Fitting a nanobody to a plasmid stabilization protein

An arginine stands near the start of a helix in a bacterial plasmid stabilization protein, just past a loop rich in glycine and proline. Around it lie leucines and more arginines, making a site that is partly greasy and partly positive. Here we follow a nanobody against that site, one swap at a time. Every structure is computed, and every change in binding reflects how a prediction model rates the variant's interface, with nothing measured at the bench.

The target sequence is: MITLLAKAERDLRRIGPGPQRGRILAGLRDLDAGSDNLDTKALVGSAPWLRLRVGDYRVLYRDTDSAAGVVHVITRIVHRRELDRAVTTLPEG

The starting nanobody is: QVQLVESGGGLVQPGGRLRLSCAASGFFINVLEVQWYRQSPGTERELVAAIMLSVPFTDYGDSVKGRFTISRDNAKTTVYLEMNSLKPEDTATYYCSAGFGYDDYWGRGTQVTVSS

The two are predicted to dock like this:
């Protein structure tokens, strides 16, 4: 299950409709499906936060459990050049 | 092959309402996002509304926010644009677009004319 936090929704609106947003949405669909071919990593020094790579973009998220299974909570969707700055704004785990 | 067909356009008086439909043949299950665009002669194409089909996200152009509502019918794979409180400035050809992650597919458009 995918949940978008307010900052992630604003990031999607800033990116706007187009090929890049389409690829990001495909990445989110595959994340929700539990695909094994995704480029995900833990963010060093920022547990419990994870990063999904989609082209030049980085999806910052964490996982939480619910009665219906794993929920992927998306906090930011940023261009790779903005990753370091975006990581400084992540909520404490 | 995906084909998009818009319908529901027409002539309406100011303050009126219309409901546009975007129906897909083929791969609507694999569609990730559907958008409505509009264009008047001599202007650039403008985003009106967007809806994502796998996450709870909608977006609206500033000029239509609060007056237009995008929605979907999962059973029939149709996306709707409810247009209320229509103004002459809403007169345009309205296009539906569907995205599959790489390329968008476009309909032929439907004309909306708001005139007294």

Residues are numbered straight along each chain, without an antibody numbering scheme. Each variant is compared with the parent sequence, meaning the best design so far.

Does leucine in place of Tyr102 improve the nanobody's predicted affinity?

Result: No, predicted affinity is steady. The tyrosine, in the binder's CDR3 loop, has no consistent target contact at this stage. Leucine rests against the target's Pro19, and the binder's Val55 picks up the target's Leu28, but these additions bring no clear benefit. The parent sequence keeps its tyrosine.

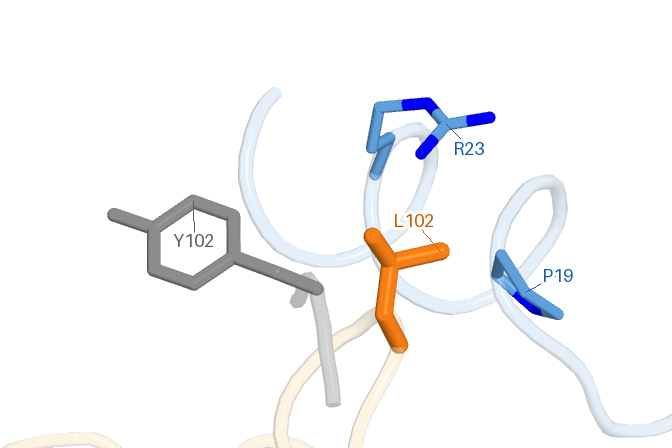
Leucine in place of Tyr102 near the target's Pro19 and Arg23, with the old side chain gray, the new one orange and target residues blue. Here and below, any dashes link polar atoms that lie close in one sampled model; the text counts only contacts that most of the models share.

Would methionine in place of Glu33 improve our hit?

Result: No, the model predicts a large setback. This CDR1 glutamate forms a salt bridge with the target's Arg21 and lies against its Leu25. With methionine, the model cannot place the nanobody confidently. Methionine is greasy enough for a leucine but has no charge to offer an arginine, so the salt bridge is the likely loss. Glu33 stays.

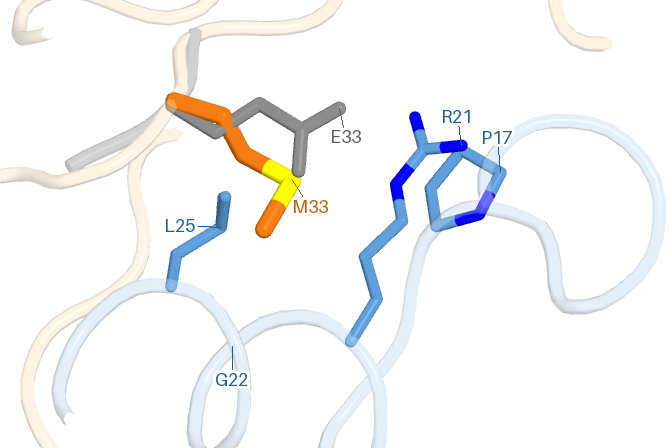
Methionine in place of Glu33, laid onto the parent's pose, with the target's Pro17, Arg21, Gly22 and Leu25.

What is the net effect of leucine in place of Met52?

Result: A net gain in predicted binding. In CDR2, the methionine reaches the target's Leu12, Arg21 and Leu25, while leucine keeps only Leu25. A shorter contact list doesn't explain a gain, though a branched, less flexible side chain may sit more neatly here. This variant becomes the parent sequence.

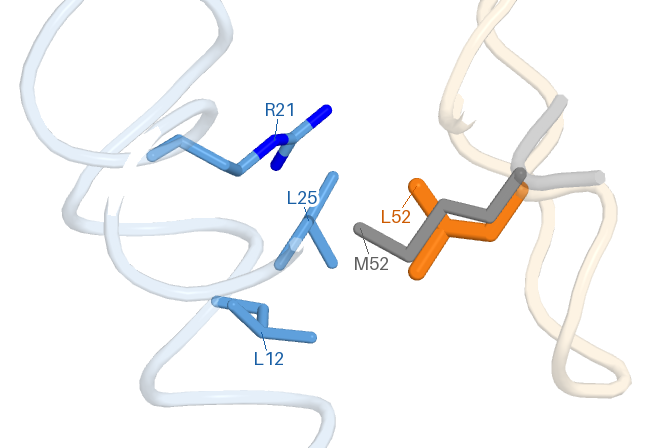
Leucine in place of Met52, with the target's Leu12, Arg21 and Leu25.

Would I regret ordering serine in place of Ile29?

Result: Not really; predicted binding is unchanged. Neither side chain at this CDR1 position keeps in touch with the target, which probably explains why going from greasy to small and polar matters so little. The swap is set aside.

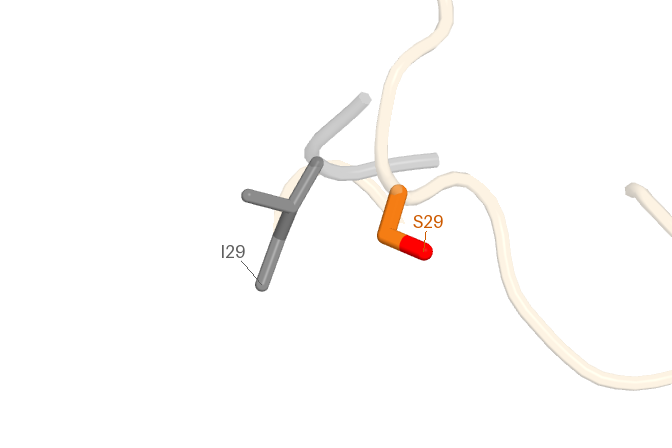
Serine in place of Ile29, with no target residue close enough to draw.

Is serine in place of Asp59 favourable or unfavourable?

Result: Strongly unfavourable, by prediction. The CDR2 aspartate sits against the target's Arg13 and forms a salt bridge with it. The serine variant has no dependable modelled pose. Serine can make hydrogen bonds but cannot balance a positive charge, which suggests that this arginine, like Arg21, needs an acidic partner. Asp59 is kept.

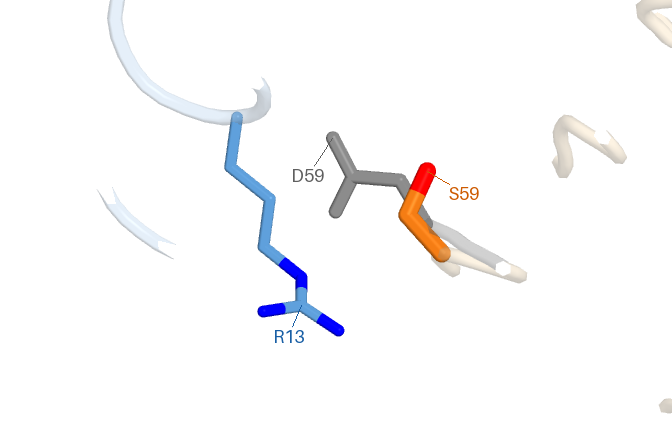
Serine in place of Asp59, with the target's Arg13.

If the budget covers only variants that improve binding, does glutamine in place of Phe57 qualify?

Result: It doesn't; predicted binding falls sharply. The CDR2 ring lies across Glu9, Leu12 and Arg13 on a target helix, and with glutamine the model loses confidence in the complex. A flexible amide is presumably a poor substitute for a flat ring that can cover both a leucine and the carbon stems of charged residues. Phe57 remains.

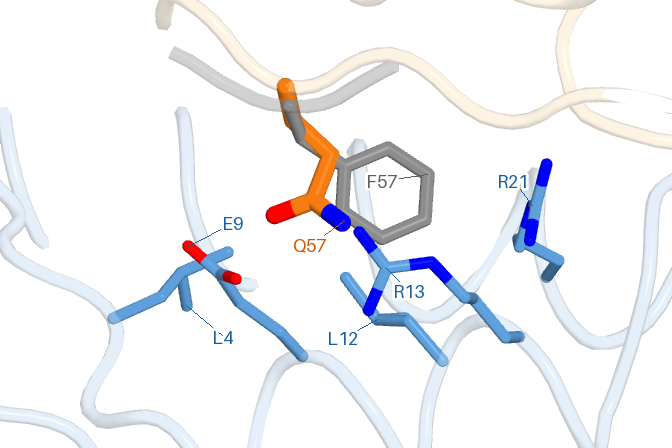
Glutamine in place of Phe57, laid onto the parent's pose, with the target's Leu4, Glu9, Leu12, Arg13 and Arg21.

Does isoleucine in place of Leu52 raise affinity?

Result: Yes, predicted affinity improves. Both isomers press against the target's Leu25, but with isoleucine the binder's Phe57 also reaches the target's Arg21. Moving the branch closer to the backbone may let that neighbouring ring settle more fully. Ile52 goes into the parent sequence.

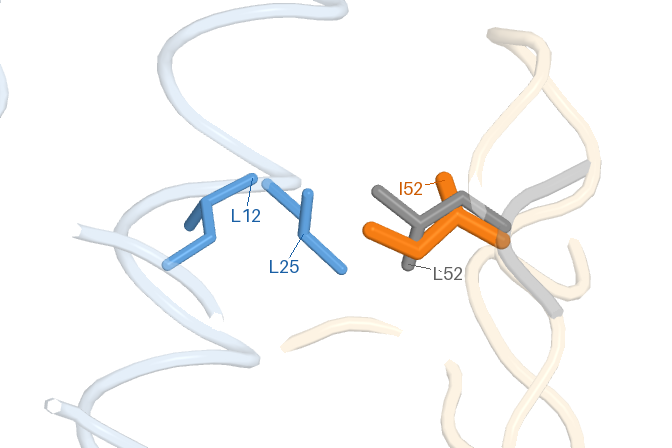
Isoleucine in place of Leu52, with the target's Leu12 and Leu25.

Would phenylalanine in place of Ser54 give us a better hit?

Result: Yes, a predicted improvement. The CDR2 serine makes no lasting contact, whereas phenylalanine spreads over the target's Leu25, Leu28 and Arg29. The ring probably helps by covering greasy helix surface that serine is too small to reach. Phe54 is carried forward alongside Ile52.

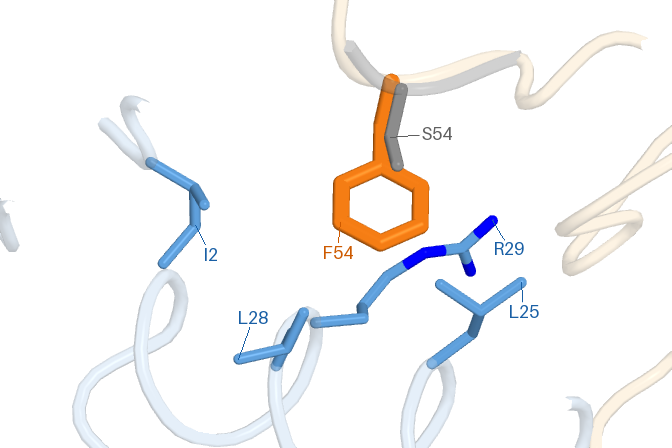
Phenylalanine in place of Ser54, with the target's Ile2, Leu25, Leu28 and Arg29.

What does phenylalanine in place of Val31 do to binding overall?

Result: No net effect is predicted. This CDR1 valine only grazes the target's Arg29, and the larger ring finds no steady partner at all. Extra hydrophobic bulk seems of little use without a surface to land on. The valine stays.

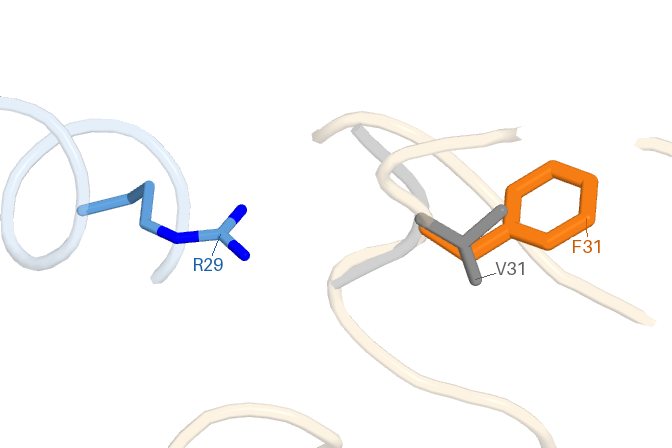
Phenylalanine in place of Val31, with the target's Arg29.

Is asparagine in place of Val55 an order I'd regret?

Result: Probably; predicted binding gets worse. In the current parent sequence, this CDR2 valine nestles against Ile2 and Leu4 on a target strand. Asparagine still meets Leu4 but trades the packing on Ile2 for a hydrogen bond to its backbone, while the binder's Phe57 gains Leu4. The new bond apparently doesn't repay the cost of putting a polar group on a greasy patch. Val55 is retained.

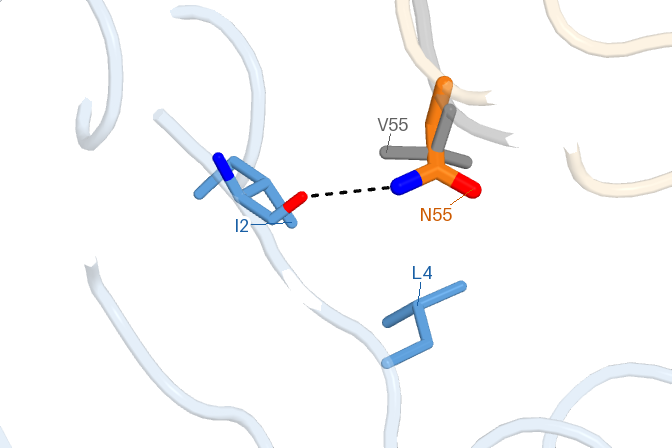
Asparagine in place of Val55, with the target's Ile2 and Leu4.

Does glutamate in place of Asp104 count as favourable or unfavourable?

Result: Neither; it looks neutral in the model. The swap lengthens a CDR3 side chain and preserves its charge, and neither version engages the target. The parent sequence is unchanged.

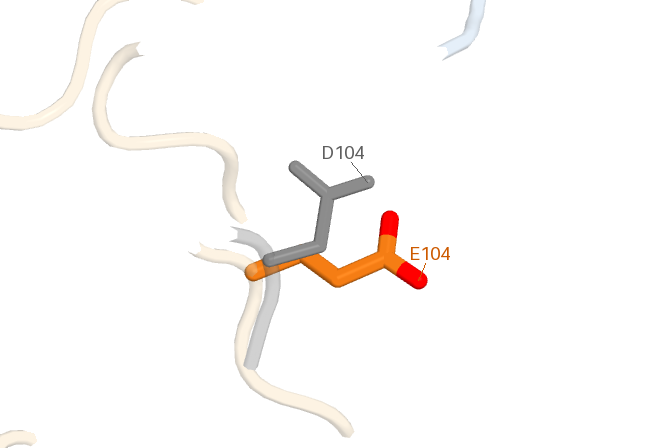
Glutamate in place of Asp104, with no target residue close enough to draw.

With Ile52 and Phe54 now present, does serine in place of Ile29 earn a share of the budget?

Result: It doesn't; predicted binding is flat. As before, the binder's position 29 has no stable target contact with either residue, so the CDR2 changes don't appear to have given it a role. Ile29 stays.

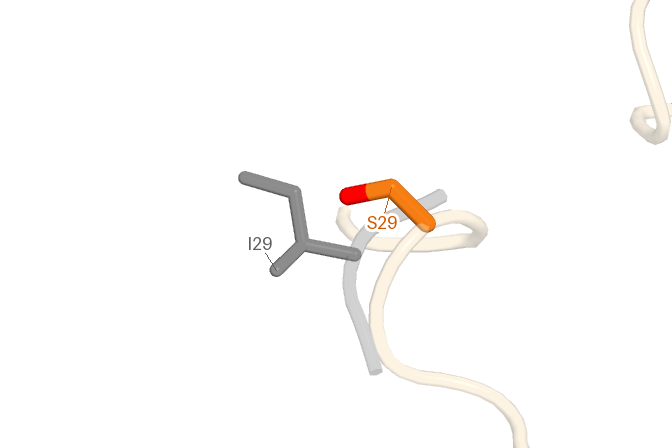
Serine in place of Ile29 in the updated parent, with no target residue close enough to draw.

Can phenylalanine in place of Leu32 improve affinity?

Result: No, predicted affinity drops. The CDR1 leucine fits against the target's Leu25, Ala26 and Arg29, and phenylalanine touches the same residues. The contacts alone don't account for the drop, but a rigid ring may be too bulky for a spot that leucine already fills. Leu32 is kept.

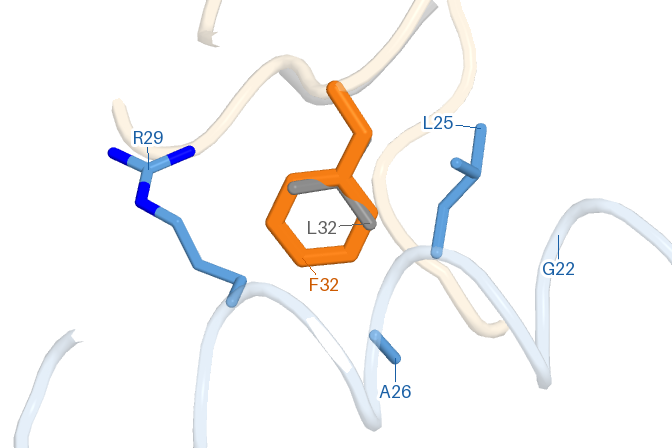
Phenylalanine in place of Leu32, with the target's Gly22, Leu25, Ala26 and Arg29.

Would moving to glutamate in place of Thr58 improve our hit?

Result: No, the model calls it a lateral change. This CDR2 position hydrogen-bonds to the target's Arg13 through its backbone, and glutamate does the same without adding a salt bridge. A backbone bond can survive a change of side chain, which likely explains the tolerance. Threonine remains.

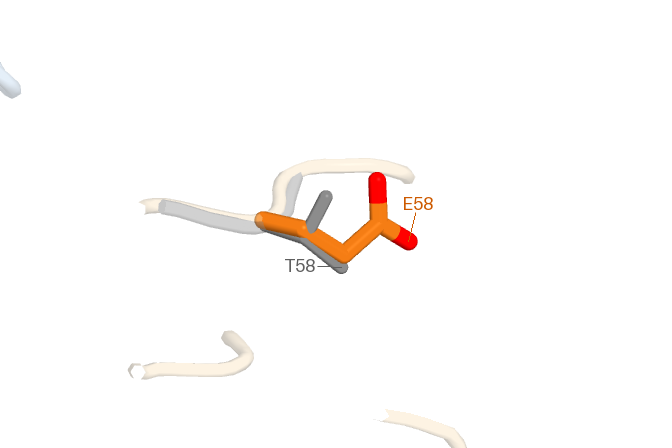
Glutamate in place of Thr58, with no target residue drawn.

What is the net effect of asparagine in place of Phe54?

Result: A large net loss in predicted binding. Where the binder's ring covers the target's Leu25, Leu28 and Arg29, asparagine merely brushes Leu25 and Arg29. Both small polar residues tried here trail phenylalanine, pointing to a need for broad hydrophobic cover. Phe54 stays.

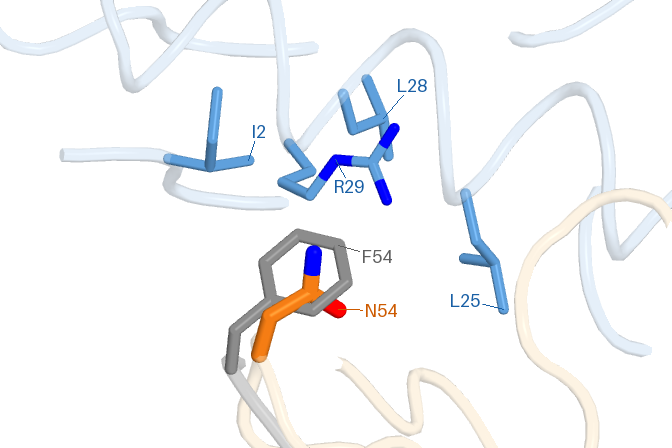
Asparagine in place of Phe54, with the target's Ile2, Leu25, Leu28 and Arg29.

Would I be sorry to have ordered isoleucine in place of Val55?

Result: Not really; binding is expected to be unchanged. Isoleucine sits on the target's Ile2 and Leu4 just as valine does. Taken with the asparagine variant, this suggests that hydrophobic character matters more here than an extra carbon. The parent sequence keeps valine.

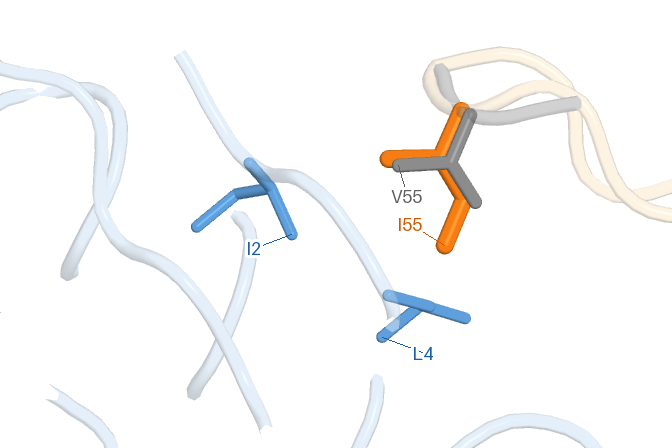
Isoleucine in place of Val55, with the target's Ile2 and Leu4.

Is glutamate in place of Asn30 good or bad for binding?

Result: Neither; the prediction is neutral. The CDR1 asparagine only skims the target's Arg29, while glutamate lies against it and forms a salt bridge. The contacts would suggest a gain, but an exposed charge pair may be worth little more than the water it displaces. The swap is not adopted.

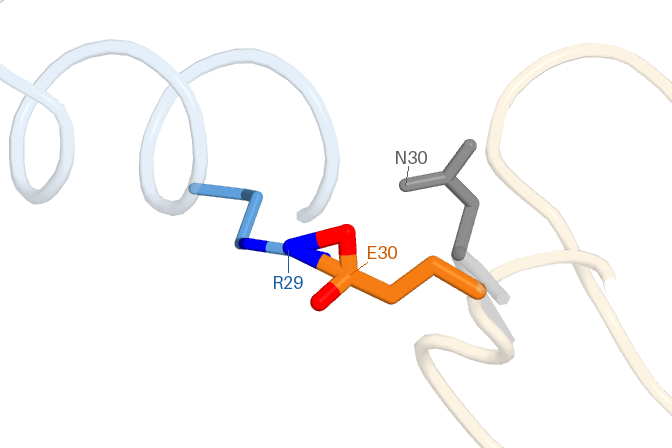
Glutamate in place of Asn30, with the target's Arg29.

On a budget reserved for improvements, does phenylalanine in place of Gln35 qualify?

Result: It doesn't; computed binding stays level. Both residues, at the end of CDR1, rest on the target's Pro17. The binder's Tyr102, which in the current parent sequence leans on the target's Arg23, shifts to Pro17, Gly18 and Pro19. That looks like one set of contacts traded for a comparable set, and Gln35 stays.

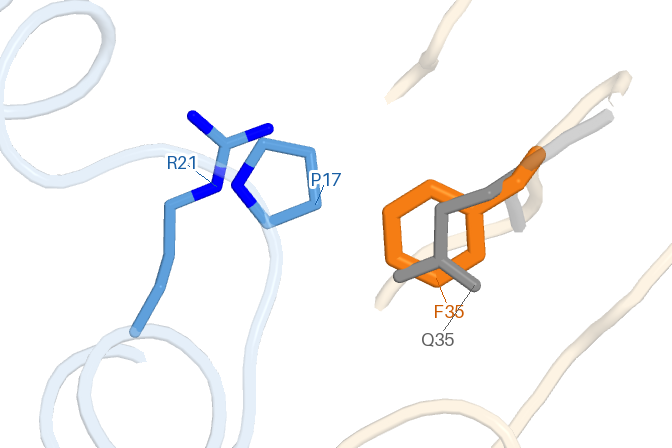
Phenylalanine in place of Gln35, with the target's Pro17 and Arg21.

The best design overall carries isoleucine in place of Met52 and phenylalanine in place of Ser54. It is predicted to bind far better than the starting nanobody, and the model is confident about its interface.

Its sequence is: QVQLVESGGGLVQPGGRLRLSCAASGFFINVLEVQWYRQSPGTERELVAAIILFVPFTDYGDSVKGRFTISRDNAKTTVYLEMNSLKPEDTATYYCSAGFGYDDYWGRGTQVTVSS

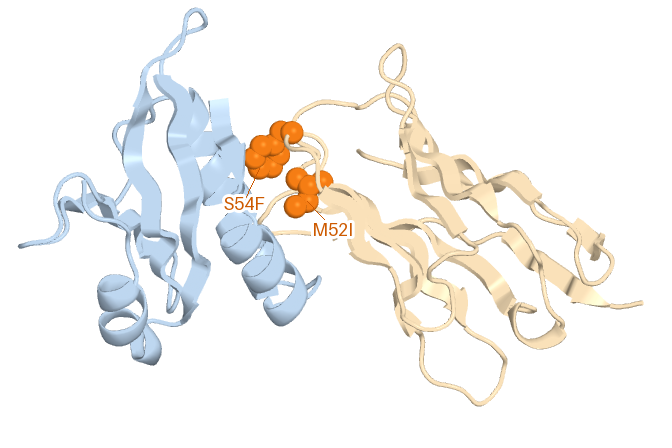
The whole final complex, with the target pale blue, the binder pale orange and the side chains that differ from the start as orange spheres.

For this target, the predictions favor a hydrophobic centre backed by acidic partners for two arginines. The binder's Glu33 pairs with the target's Arg21 and its Asp59 with Arg13, while its Phe57 lies over both arginines and the target's Glu9 and Leu12. Around the target's Leu25, the model prefers a branched aliphatic residue at binder position 52, with isoleucine the best tried, an aromatic ring at 54, and leucine over phenylalanine at 32. The target's Ile2 and Leu4 suit valine or isoleucine at binder position 55. At the margins, the binder's Gln35 and Leu47 meet the target's Pro17, its Gly101 and Tyr102 meet Arg23, and its Thr58 backbone bonds to Arg13.

The swaps tried at binder positions 29, 30, 31, 35, 58, 102 and 104 make little predicted difference, even when they add a contact. What the predictions warn against is removing the charge at 33 or 59, putting polar side chains at 54, 55 or 57, and adding bulk at 32.